Substitutions in a minibinder for a PTS sugar transporter subunit IIA

The target is PTS sugar transporter subunit IIA from Bacillaceae, possibly a single domain of it: MMKRKKAQVCIHSPISGEIIPLDSVPDPVFSRKVFGEGLAIIPVNGDIYAPITGTVLQISEAKHSIAIMTEEGLEVLLQLGLETEELNGEGFHILVKPGEKIHARDHIGIFNLSILEERGKEIISVLVFPNLEDKDGEIMVKGFGEVRAGLEIASINYDNK

The starting binder: KKLRVYGIILPDPDDPDKKILKVAVVDGDDIYVFYILIDKDDKITKVEAERDDDGKITITLKK

Every structure here is a prediction, and all statements about binding are inferred from those models, with nothing measured.

1. D29→I, in a binder loop, is predicted to destabilize the complex, so the starting design remains the baseline. Residue 29 hydrogen bonds to target R32 through its backbone, and isoleucine keeps that bond. Binder I44 even picks up a backbone hydrogen bond to target Q58. The contacts therefore don't explain the loss. Aspartate may suit the loop's shape better, or its negative charge may help near the target arginine.

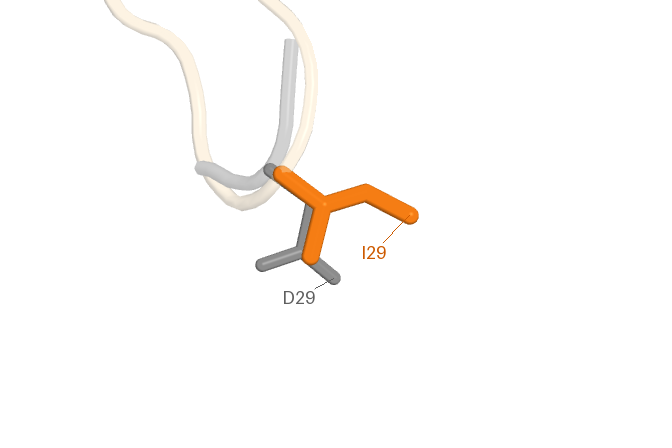
D29→I is shown with the old side chain in gray and the new one in orange; target residues are blue in these close-ups, but none is near enough to appear here. These views use one predicted model apiece and draw its polar contacts as dashes; the text follows the consensus of the predictions, so the two can differ.

2. Together, R4→S and A24→L are predicted to destabilize the complex severely, and both are dropped. In the baseline, R4 on the binder's first strand forms salt bridges with target D27 and E83, while A24 on the second strand sits against target V29 and F35. The variant cannot be placed reliably on the target, so there are no new contacts to read. Serine cannot supply the charge pairing, and leucine may be too large for the alanine's space, but either could be responsible.

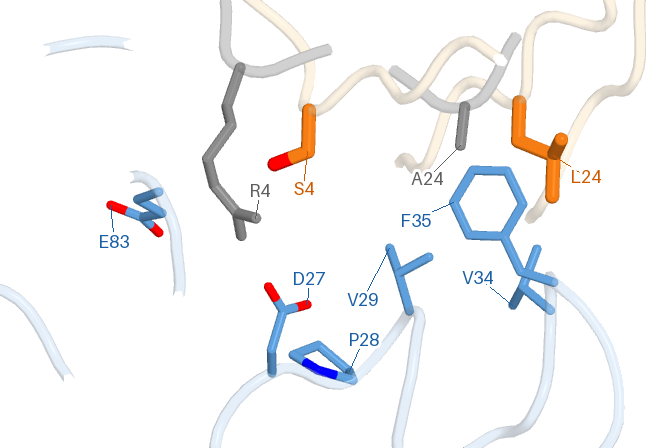
R4→S and A24→L, with target D27, P28, V29, V34, F35 and E83.

3. The pair L10→K and K22→M is predicted to destabilize the complex, leaving the baseline unchanged. Binder L10, on the first strand, normally rests against target P130. Binder K22, on the second, lies along target F35 and hydrogen bonds to the backbone of target V34. The variant's position on the target is uncertain. Plausibly, it suffers from putting a charge at a nonpolar contact, from losing the lysine's hydrogen-bond donor, or from both.

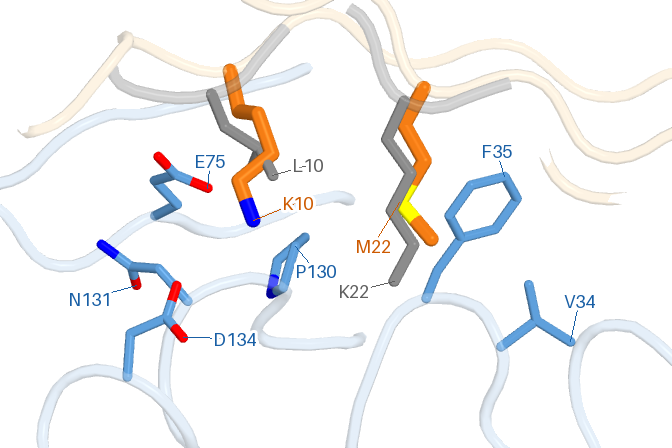
L10→K and K22→M, with target V34, F35, E75 and P130 among the surrounding residues.

4. With Y6→S and P11→A, the prediction is a stabilized complex, and this variant becomes the baseline. On the binder's first strand, Y6 hydrogen bonds to target D27 and covers target V29, F30 and F35, whereas serine keeps only the F35 contact. In the loop after that strand, the binder trades proline's contact with target M69 for a backbone hydrogen bond from A11 to target E75. Proline has no backbone NH, so alanine may help by providing one. Removing the tyrosine might also let the strand settle more comfortably. Neither substitution is tested alone, so the credit is shared.

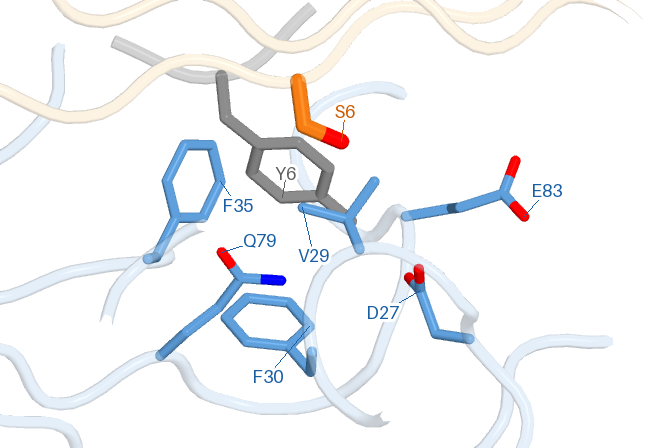
Y6→S, with target D27, V29, F30, F35, Q79 and E83.

5. I9→Q is predicted to destabilize the complex and is not kept. Both side chains touch target Q58 from the binder's first strand. Farther away, however, binder R4 loses its salt bridge to target E83, and binder T45 loses contact with target E61. Isoleucine is branched and favors strands, so a reasonable inference is that it holds this part of the binder in a shape that supports those other contacts.

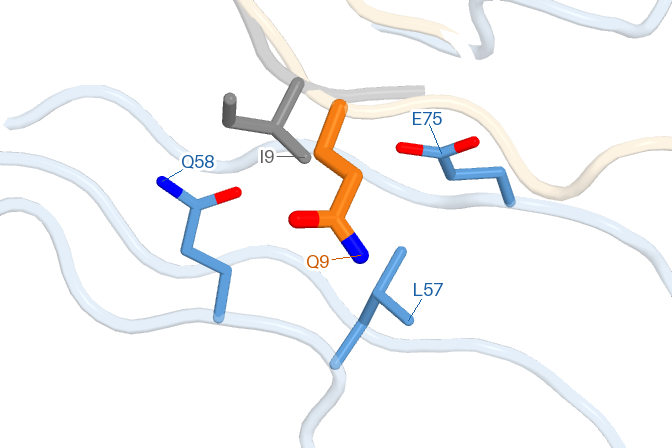
I9→Q, with target L57, Q58 and E75.

6. Combining S6→A, A11→M and K22→L gives a variant predicted to destabilize the complex, so the baseline stands. Binder A6 reaches target V29 as well as F35, and binder M11 lies against target L57 and M69. However, position 11 loses its backbone hydrogen bond to target E75. Binder L22 still touches target F35 but cannot bond to the V34 backbone, and binder I31 slips off target V29. The added nonpolar contact apparently does not pay for what is lost, though no single substitution can be blamed.

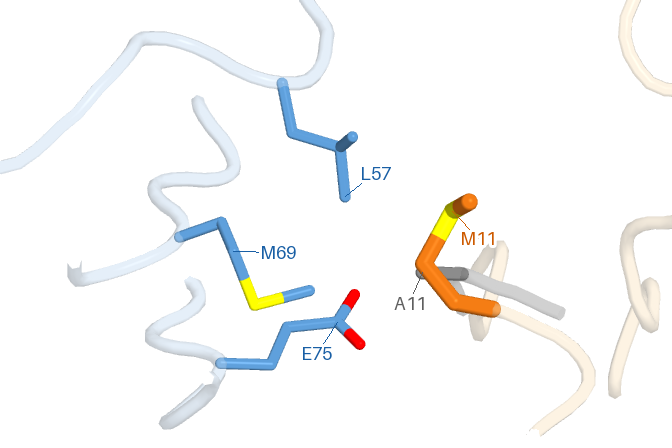
A11→M, with target L57, M69 and E75.

7. A large destabilization of the complex is predicted for I9→Q with K22→R, and neither is carried forward. In the baseline, binder I9 meets target Q58, and binder K22 engages target V34 and F35. With both replaced, the model finds no dependable binding arrangement. I9→Q alone does less harm in variant 5, which suggests that arginine adds to the damage despite keeping the positive charge.

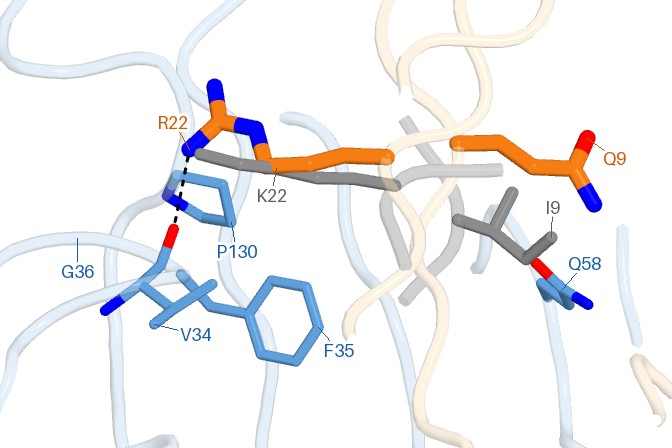
I9→Q and K22→R, with target V34, F35, G36, Q58 and P130.

8. G7→F is predicted to stabilize the complex and joins the baseline. Position 7, on the binder's first strand, only grazes target F35 both before and after, so direct contact does not account for the gain. Glycine is flexible and generally a poor strand former. Phenylalanine may steady the strand or fill space within the binder, helping to present the neighboring S6 and I8 to the target.

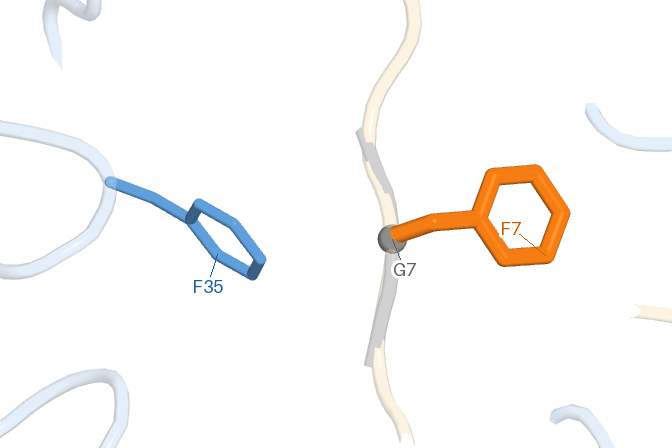
G7→F, with target F35.

9. On its own, K22→R is predicted to destabilize the complex, so lysine stays. Arginine keeps the contact with target F35 and the hydrogen bond to the V34 backbone, and it adds a bond to the backbone of target P130. The contacts alone would suggest an improvement. Perhaps the broad guanidinium group fits here less comfortably than lysine's compact amino group.

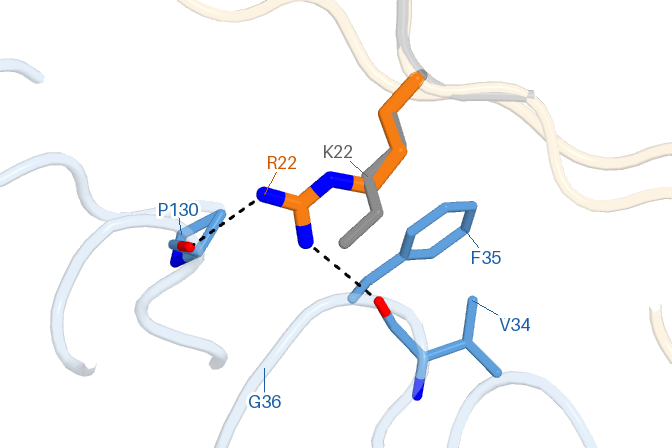
K22→R, with target V34, F35, G36 and P130.

10. L10→M and I31→F together are predicted to destabilize the complex strongly, and the baseline is retained. Binder M10 still meets target P130, as leucine does. The visible change is on the binder's third strand, where I31 nestles among target P28, V29, R32 and V34, but phenylalanine touches only R32. A rigid ring probably cannot follow that surface as isoleucine does. This makes position 31 the likelier cause, although the methionine may contribute.

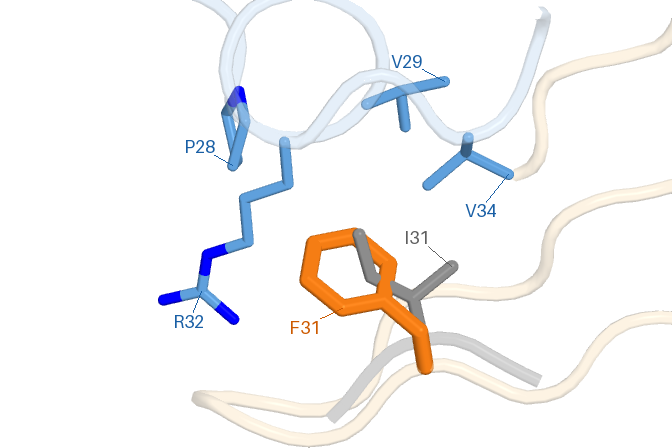
I31→F, with target P28, V29, R32 and V34.

11. I9→Q, now in the binder carrying F7, is again predicted to destabilize the complex and is discarded. Glutamine only brushes target Q58, which isoleucine contacts properly, and binder K19 loses its hydrogen bond to that same residue. The affected contacts differ from those in variant 5, but both results fit the idea that I9 helps position other binder residues. Placing a polar side chain beside a target glutamine does not guarantee a hydrogen bond.

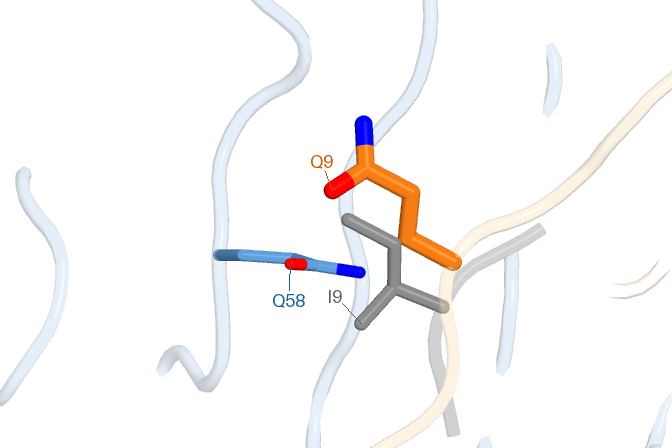
I9→Q, with target Q58.

12. K63→Q is predicted to leave the stability of the complex essentially unchanged, and it is not adopted. This is the binder's C-terminal residue, and neither lysine nor glutamine makes a lasting contact with the target. The charge at this end seems to matter little.

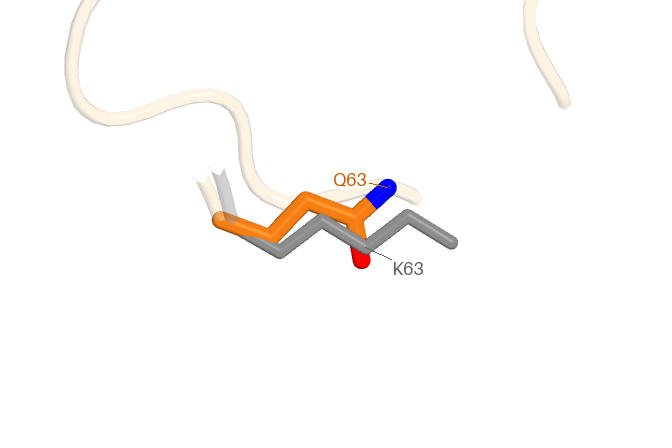
K63→Q, with no target residue near enough to be shown.

13. For F7→Y with L10→F, the models predict a greatly destabilized complex, so both are rejected. Tyrosine at binder position 7 skims target F35 much as phenylalanine does. At position 10, the aromatic ring loses leucine's contact with target P130 and makes only a glancing one with target E75. That lost fit is the more evident explanation, but the tyrosine hydroxyl could also disturb the binder's own structure.

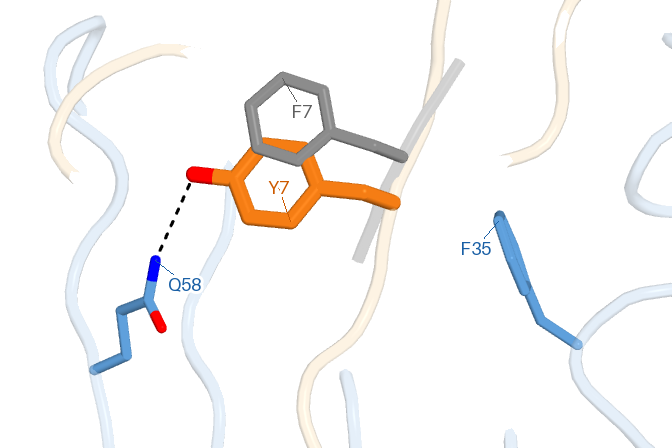
F7→Y, with target F35 and Q58.

14. The combination of D12→N, L61→I and K63→Q is predicted to stabilize the complex, and all three enter the baseline. None of these binder positions touches the target consistently, before or after. Residue 12 is in the loop following A11, residue 61 is on the fifth strand, and residue 63 is the terminus. The change at the interface is that binder S6 now also reaches target V29, which suggests an indirect effect. Asparagine removes a negative charge from the loop, and isoleucine favors strands. Since K63→Q is neutral alone, the gain probably involves one or both of the others.

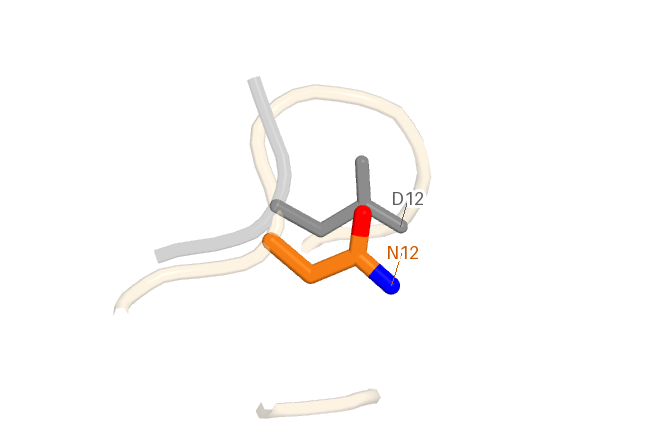
D12→N, with no target residue within drawing range.

15. In this updated binder, K22→R is once more predicted to destabilize the complex, and the baseline keeps K22. Arginine preserves the hydrogen bond to the backbone of target V34 and the contact with F35. This time there is no added bond to target P130, and binder I31 loses touch with target V29. The larger group may nudge the neighboring strand, which would agree with the poor fit inferred in variant 9.

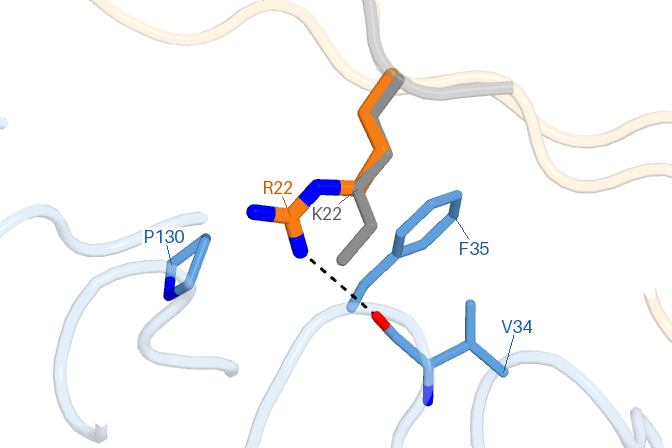
K22→R, with target V34, F35 and P130.

16. F7→M, I8→R and D29→N are jointly predicted to destabilize the complex by a wide margin, and none is kept. Binder I8, on the first strand, fits against target F35, L77 and P130. Arginine retains F35 and L77 and hydrogen bonds to target Q79, but gives up P130. Binder S6 and A24 both come off target F35, and binder T45 leaves target E61, although binder K22 gains contact with target V34. Binder M7 and N29 interact much as their predecessors do. A long, charged side chain in this nonpolar patch is the likeliest problem, though it is not tested separately.

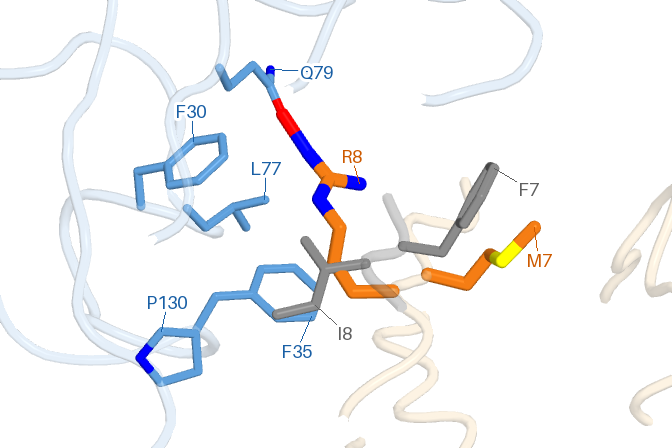
F7→M and I8→R, with target F30, F35, L77, Q79 and P130.

17. Introducing S6→K, D29→L and I31→T is predicted to destabilize the complex sharply, so the baseline holds. Binder K6 forms a salt bridge with target D27 and spreads over target V29, F30 and F35, much like the original tyrosine. Binder L29 loses the backbone hydrogen bond to target R32, while binder T31 and the backbone of G28 now bond to that arginine. T31 keeps target V34 but loses P28 and V29, and binder A24 gains contact with V34. The new polar interactions may fail to replace isoleucine's nonpolar fit, or a large residue at position 6 may itself be unhelpful.

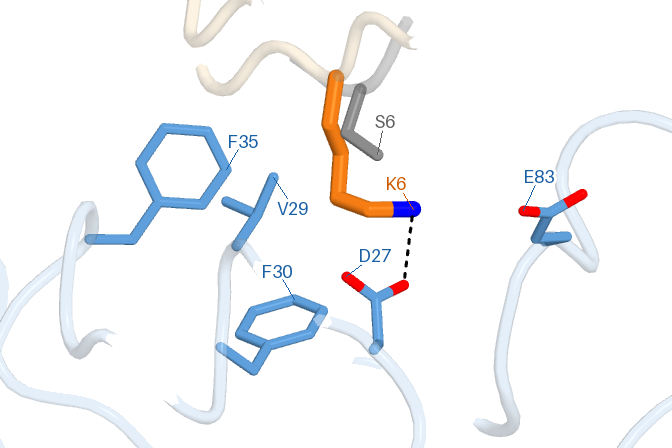
S6→K, with target D27, V29, F30, F35 and E83.

18. A11→M plus I31→M is predicted to destabilize the complex markedly, and both are left out. As in variant 6, binder M11 touches target L57 and M69 while the backbone hydrogen bond to target E75 disappears. Binder M31 reaches target P28, V29, R32 and V34, just as isoleucine does. The lost hydrogen bond is the visible cost, but flexible methionine may also fill position 31 less snugly.

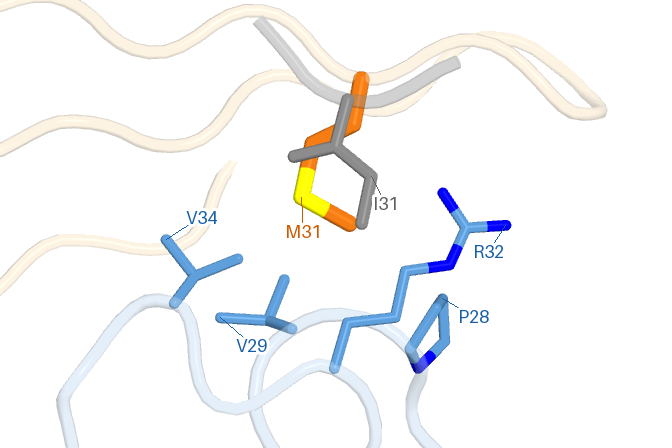
I31→M, with target P28, V29, R32 and V34.

The best design overall is variant 14, which carries Y6→S, G7→F, P11→A, D12→N, L61→I and K63→Q. Its interface is modelled with confidence, and it is predicted to form a much more stable complex than the starting binder.

Its sequence: KKLRVSFIILANPDDPDKKILKVAVVDGDDIYVFYILIDKDDKITKVEAERDDDGKITITIKQ

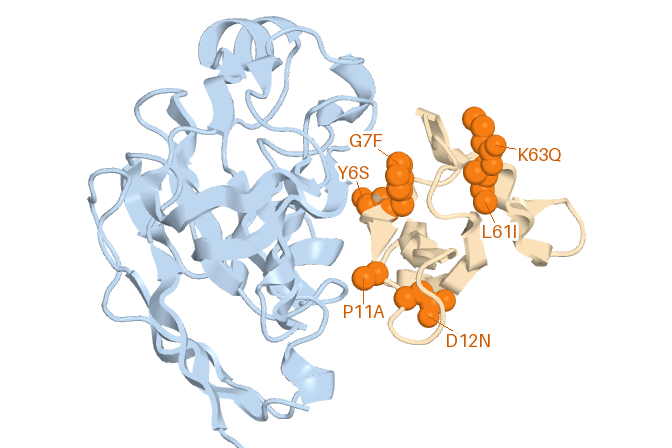
The whole final complex, with the target in pale blue, the binder in pale orange and the side chains that differ from the start as orange spheres.

For this target, the predictions favor a close, mostly nonpolar fit around its V29, F35, L77 and P130. The binder supplies that with small side chains at S6 and A24 and branched aliphatic ones at I8 and L10, while I31 covers target P28, V29, R32 and V34. Most of these preferences come from combined substitutions, so each is tentative.

Around that patch, the favored design uses R4 to pair with target D27 and E83, and K22 to lie along target F35 and bond to the V34 backbone. The backbones of binder A11 and D29 bond to target E75 and R32, respectively. Binder K19 bonds to target Q58, and binder K43 and T45 rest against target E61. Single substitutions support lysine over arginine at 22, isoleucine over glutamine at 9, aspartate over isoleucine at 29, and phenylalanine over glycine at 7, where the benefit is probably indirect.

The predictions argue against charges at binder positions 8 and 10, aromatic rings at 10 and 31, methionine at 11, and giving up I31 or the R4 salt bridges. Extra contacts are a poor guide here, since several variants gain them and are still predicted to destabilize the complex.